# Varying a minibinder against a bacterial Fido domain-containing protein

The target is a bacterial Fido domain-containing protein: MLISGAGHIPPPAERVLEKMEAFFRWYGAARGALHPVEFAARVHADFVNIHPFKDGNGRTARLIMNFELMRAGFPTVIVPVDARPDYYRNLDIAATQGDYLPFVMQIAELAQKSFAPYWALLGE

The starting minibinder is: MKIKLFSNRDVTKEQLAGMEELRKDLIIPGSIPVDYWIDEKTGDLFVIVSDKADEQTKKNIKQLYRKIAKLYGQKVEIN

Folding the sequences together gives this model.
Amino acid sequence: MLISGAGHIPPPAERVLEKMEAFFRWYGAARGALHPVEFAARVHADFVNIHPFKDGNGRTARLIMNFELMRAGFPTVIVPVDARPDYYRNLDIAATQGDYLPFVMQIAELAQKSFAPYWALLGE
Amino acid sequence: MKIKLFSNRDVTKEQLAGMEELRKDLIIPGSIPVDYWIDEKTGDLFVIVSDKADEQTKKNIKQLYRKIAKLYGQKVEIN
């Protein structure tokens, strides 16, 4: 399932500015209040849902999400090819149902896998 | 257009490797108006917007990163 083929239709262009303003108000209120992984994932999900750019919304969202993860001391999260169907499905659930949990859990799980090899390698 | 966001953190080699992998995922020749890289010592993010991007896209990207920088009390550099 591609983003353009998802069950969600982005806002009309005249509404994008209004939605971006609300996004930044939420961003400012939620940073430092939410667990960093949840925060970064919701930043990603809301950004792609608003779809403010002609192209590159998904890649921009992944960049900002990972910048926020990095600032919080977390490993970078890459969505591998075999996880892309779930990634698109979970973003669609967030956009159409307001349920971020599947996406947040996917990002947390991917972040955990990155930590696990590192911690196991270092031992103690 | 070149945008700089300050991380103000040392980055780990794992984070640098992960961001390098993300960069490979992000860049598609001829289609993506945006590229980026991370300064390995400071963790600062550089975002490069292609001249191929239309003016509204450039304006929107500029405002995005200015707003993010402002949330962290930073001055963003844009050229």

Each effect reported here comes from a calculation on a predicted interface, so neither structures nor outcomes are measured.

## The binder's first helix and the following loop

Q: What does L22D do in the binder's first helix?

A: The calculation disfavors it, so the starting design remains the current lead. Binder L22 rests against target L63, N66 and I78, whereas the aspartate variant cannot be placed reliably. A short, charged side chain probably suits this largely nonpolar patch poorly.

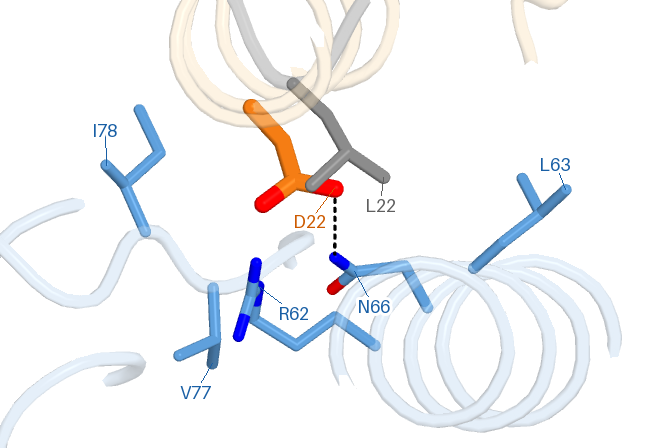
Binder mutation L22D, with the old side chain gray, the new one orange, and target R62, L63, N66, V77 and I78 blue. Throughout, dashed lines are the polar contacts of just the one model drawn; some don't hold up in repeat predictions, and the text doesn't count them.

Q: How does I28K, in the following loop, compare?

A: It is neither favored nor disfavored, and is not kept. Binder I28 lies against target R59, which the lysine only grazes. Binder D54 also loses its salt bridge to target K54, suggesting that neither contact is decisive.

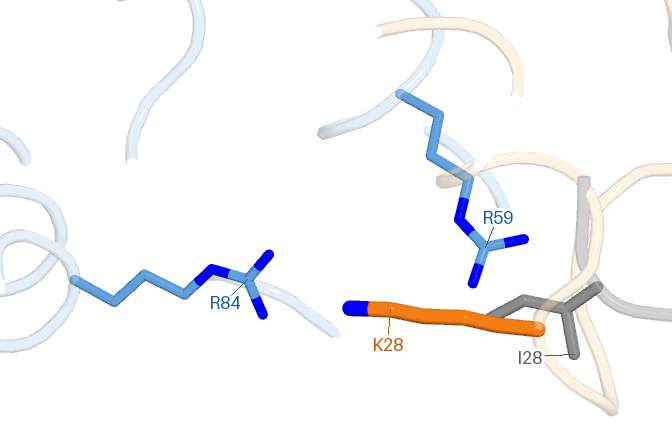
Binder I28K with target R59 and R84.

## Around the binder's second helix

Q: What about I32A/L71E, changing that loop and the second helix together?

A: This pair is disfavored, and its position on the target becomes uncertain. Binder I32 only brushes target D55 and R59, while binder L71 sits against target Y27 and G28 and hydrogen-bonds through its backbone to R31. Losing the leucine's packing is a plausible cause, but neither mutation is tested alone.

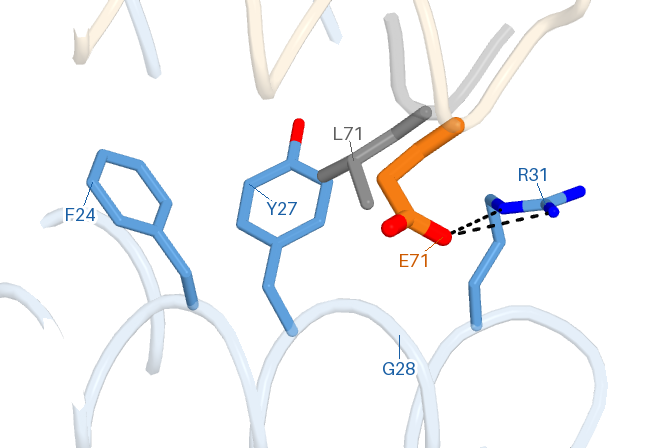
Binder L71E with target F24, Y27, G28 and R31.

Q: How does G18Y/N60W, with an aromatic ring in each helix, fare?

A: The calculation strongly disfavors it. Binder G18 lightly touches target T76 and I78, and binder N60 leans on target F53. With both enlarged, no dependable arrangement emerges. Crowding at either site could be responsible.

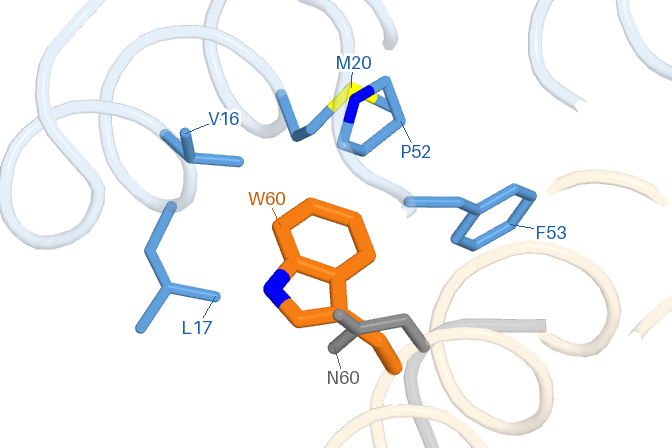
Binder N60W with target V16, L17, M20, P52 and F53.

Q: What happens with Y65R in the second helix?

A: It is strongly disfavored. Binder Y65 packs against target I64, while the arginine variant has no clear docking position. A broad aromatic ring likely makes a better neighbor for isoleucine than a flexible, charged side chain does.

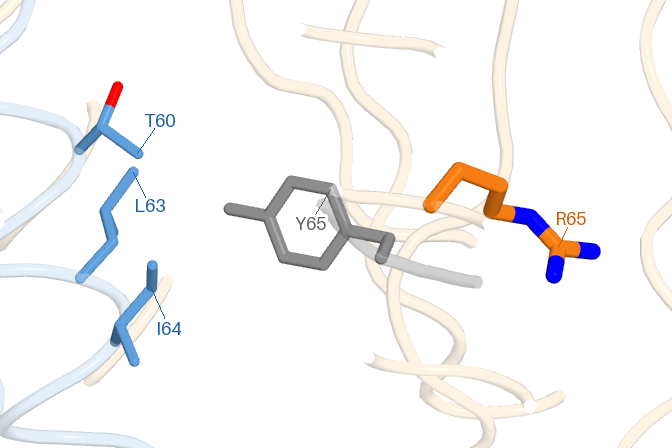
Binder Y65R with target T60, L63 and I64.

## The binder's early loop and second helix

Q: What is the effect of S7D, in the loop after the first strand?

A: The calculation disfavors this variant and cannot place it with confidence. Binder S7 touches target F67 and makes a backbone hydrogen bond to target R71. Despite that nearby arginine, a negative charge may be costly beside the phenylalanine ring.

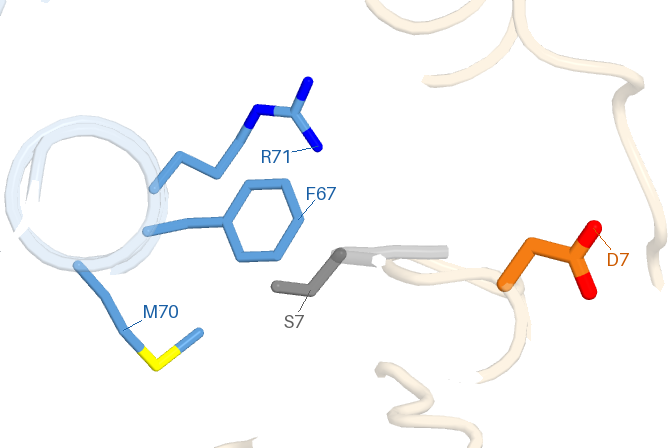
Binder S7D, laid onto the earlier design's pose, with target F67, M70 and R71.

Q: Does L64V, in the second helix, change anything?

A: The calculation has no real preference, and leucine stays. Binder L64 reaches target F24, F47, F53 and I64, while valine retains only F47 and F53. Binder I68 picks up target F24, which may offset the shorter reach.

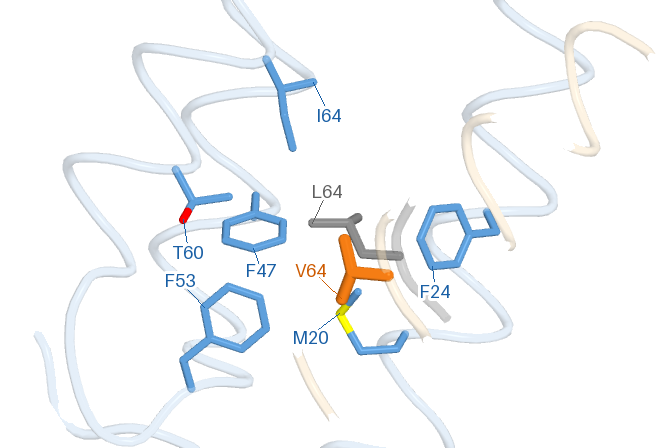
Binder L64V with target F24, F47, F53 and I64.

Q: Back in the early loop, how does S7Y do?

A: It comes out about level and is not adopted. The tyrosine lies across target F67, M70 and R71, and a hydrogen bond to M70's backbone replaces the one to R71. Binder Y65 and L71 lose some packing, perhaps cancelling the gain. Since bulk is tolerated here, charge is the likelier problem with S7D.

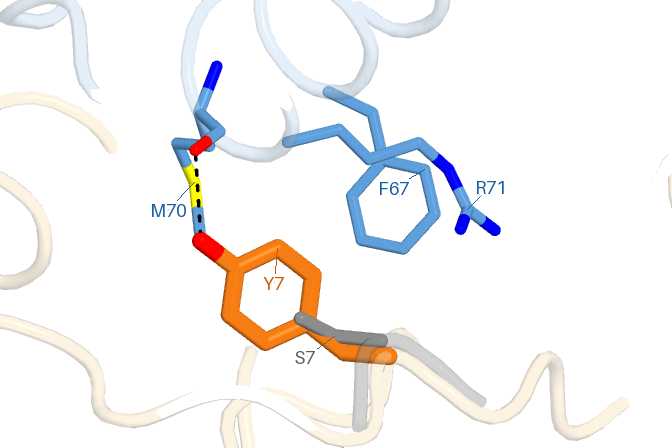
Binder S7Y with target F67, M70 and R71.

Q: What does Y72R do at the end of the second helix?

A: This mutation is disfavored. Binder Y72 nestles among target R31, E68 and R71 and hydrogen-bonds to E68, but the variant's placement is unreliable. Although arginine could pair with E68, the two target arginines may repel it.

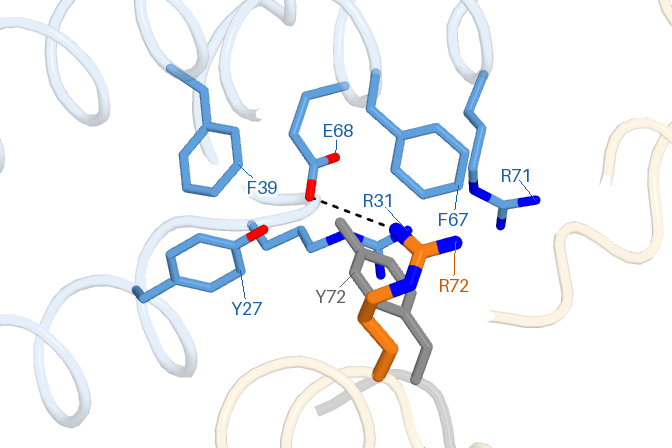
Binder Y72R with target R31, E68 and R71.

Q: How does R9M, in the early loop, compare?

A: It is strongly favored by the calculation and becomes the current lead. Binder R9 lies against target R71 and hydrogen-bonds to its backbone. Methionine gives up that bond but packs against both M70 and R71, plausibly adding nonpolar contact while removing repulsion between like charges. Farther away, binder S31 and I32 gain contacts, while binder D25 loses its salt bridge to target R84.

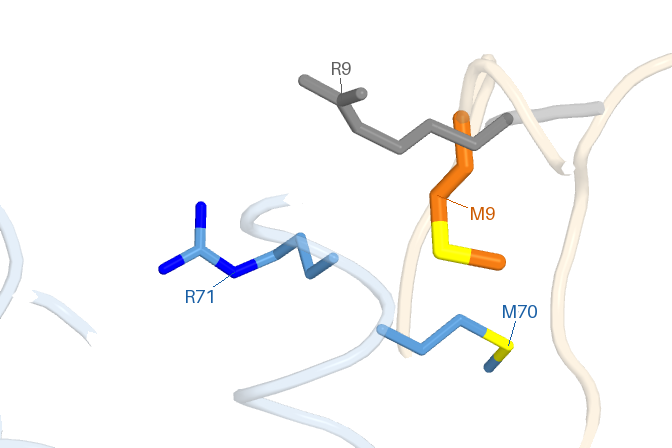
Binder R9M with target M70 and R71.

## The binder's helices and the loop after the first

Q: With R9M in place, what does Y65H do?

A: The calculation disfavors it. In the current lead, binder Y65 presses against target I64 and F67, whereas histidine only skims T60 and I64. Together with Y65R, this suggests that the site prefers a large, mostly nonpolar ring.

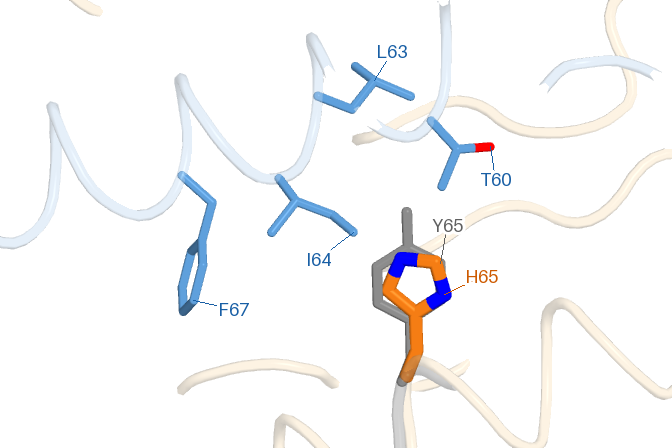
Binder Y65H with target T60, L63, I64 and F67.

Q: What about E21L/L22K in the first helix?

A: The pair is strongly disfavored, with no trustworthy model of the complex. Binder E21 touches target I78, and binder L22 covers target L63, N66 and I78. Charge at position 22 is again a suspect, as in L22D, though E21L may contribute.

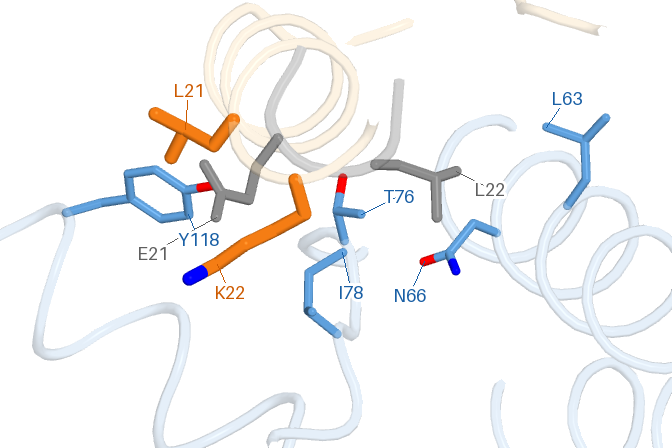
Binder E21L/L22K, laid onto the earlier design's pose, with target L63, N66, T76 and I78.

Q: How does M19F fare in the same helix?

A: It is disfavored by the calculation. Binder M19 fits among target F67, M70 and T76. Phenylalanine keeps M70 and reaches target L63 but loses the others, perhaps because a rigid ring follows this surface less well than flexible methionine.

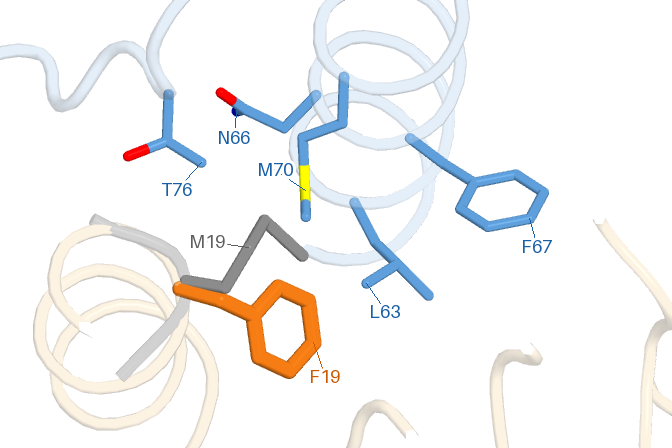
Binder M19F with target L63, F67, M70 and T76.

Q: What follows from P33L, in the loop before the second strand?

A: The calculation favors it, and it joins R9M in the current lead. Neither proline nor leucine holds a consistent target contact here, so direct contacts do not explain the result. Elsewhere, binder S7 and M9 take over target F67 from binder F6 and M19, and binder V11 regains target M70.

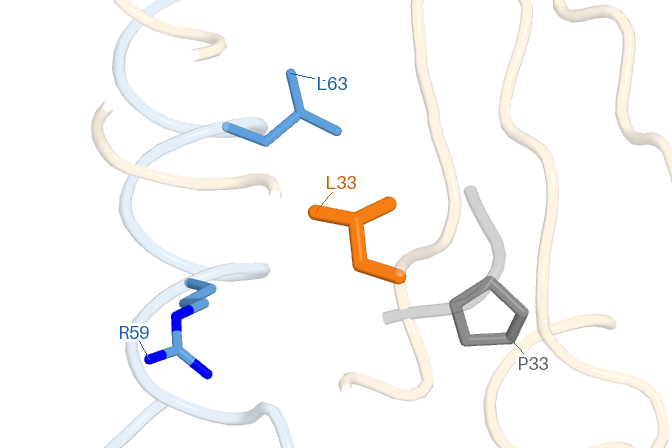
Binder P33L with target R59 and L63.

Q: What does Q15E do in the first helix?

A: This variant is strongly disfavored. Binder Q15 hydrogen-bonds to the backbone of target M70 and F74. Glutamate still touches M70 but makes neither bond. The likely reason is that glutamine's amide can donate hydrogen bonds to backbone carbonyls, which a similarly shaped carboxylate cannot do.

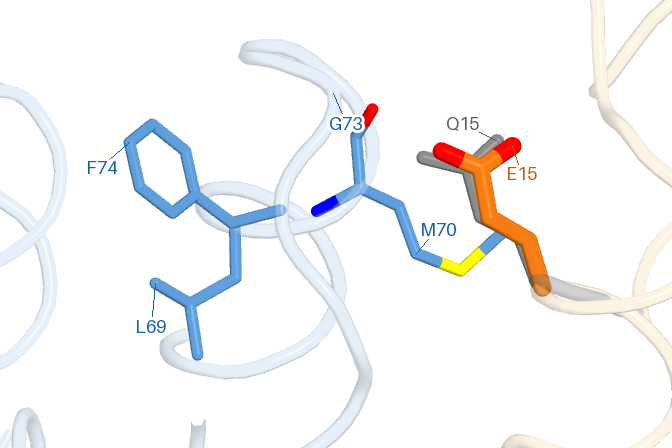
Binder Q15E with target L69, M70, G73 and F74.

## Near target M20, R59 and T60

Q: How does V49Y/Q63L, in the third strand and second helix, compare?

A: The pair is favored, and both mutations enter the current lead. Neither original residue has a lasting contact with the target. Now binder Y49 hydrogen-bonds to target T60, and binder L63 packs against target M20. Each pairing makes chemical sense, one polar and one nonpolar, but their contributions cannot be separated.

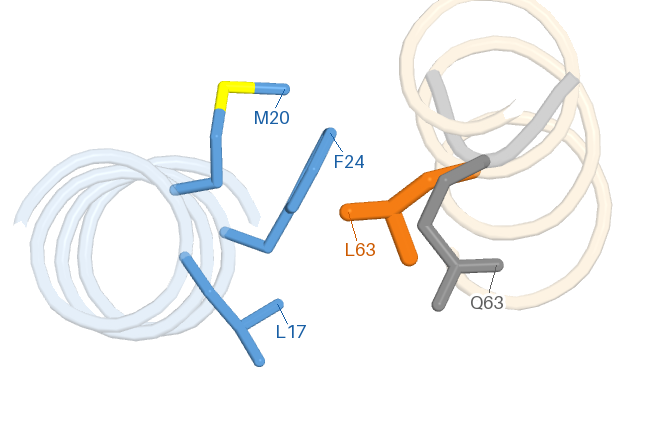
Binder Q63L with target L17, M20 and F24.

Q: What happens with S31Q, in the loop after the first helix?

A: The calculation is essentially indifferent, so serine stays. Binder S31 hardly reaches target D55 and R59, while glutamine lies against R59 and hydrogen-bonds to it. The new bond may only repay the cost of displacing water and restraining a longer side chain.

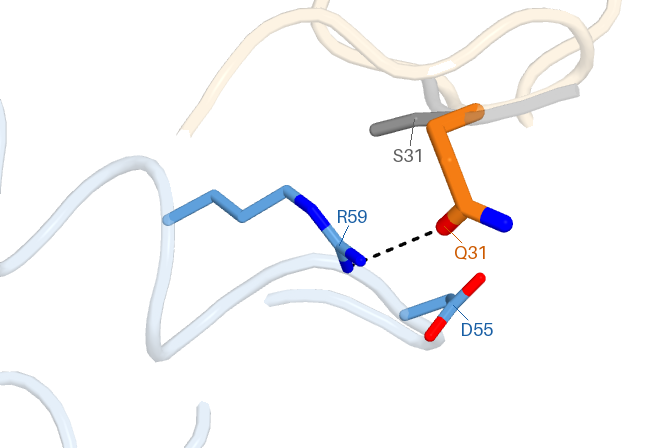
Binder S31Q with target D55 and R59.

## The interface as a whole

The best design overall carries R9M/P33L/V49Y/Q63L and is strongly favored over the start, with a confidently predicted interface.

Its sequence is: MKIKLFSNMDVTKEQLAGMEELRKDLIIPGSILVDYWIDEKTGDLFVIYSDKADEQTKKNIKLLYRKIAKLYGQKVEIN

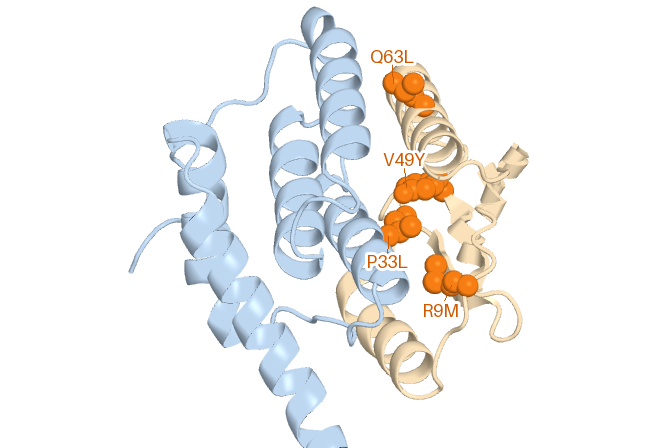
The final complex, with the target pale blue, the binder pale orange, and side chains that differ from the start as orange spheres.

The predictions favor a binder that covers the target's nonpolar patches and adds a few well-placed hydrogen bonds. Around target F67, M70 and R71, they prefer methionine to arginine at binder position 9, with glutamine at 15 to bond to the target's backbone. In the binder's first helix, they favor flexible methionine at 19 and leucine at 22, the latter against target I78.

In the binder's second helix, the preference is for tyrosine at 65, against target I64, and at 72, bonded to target E68. Binder position 64 accepts leucine or valine among the target's phenylalanines. Leucine at binder position 33 is favored for unclear reasons. Support for binder Y49, L63 and L71 comes only from paired mutations.

The predictions argue against charge at binder positions 22 and 65, acidic side chains at 7 and 15, phenylalanine at 19, histidine at 65, arginine at 72, and large rings at 18 and 60 together. Extra contacts alone, as with S7Y and S31Q, do not ensure stronger predicted binding.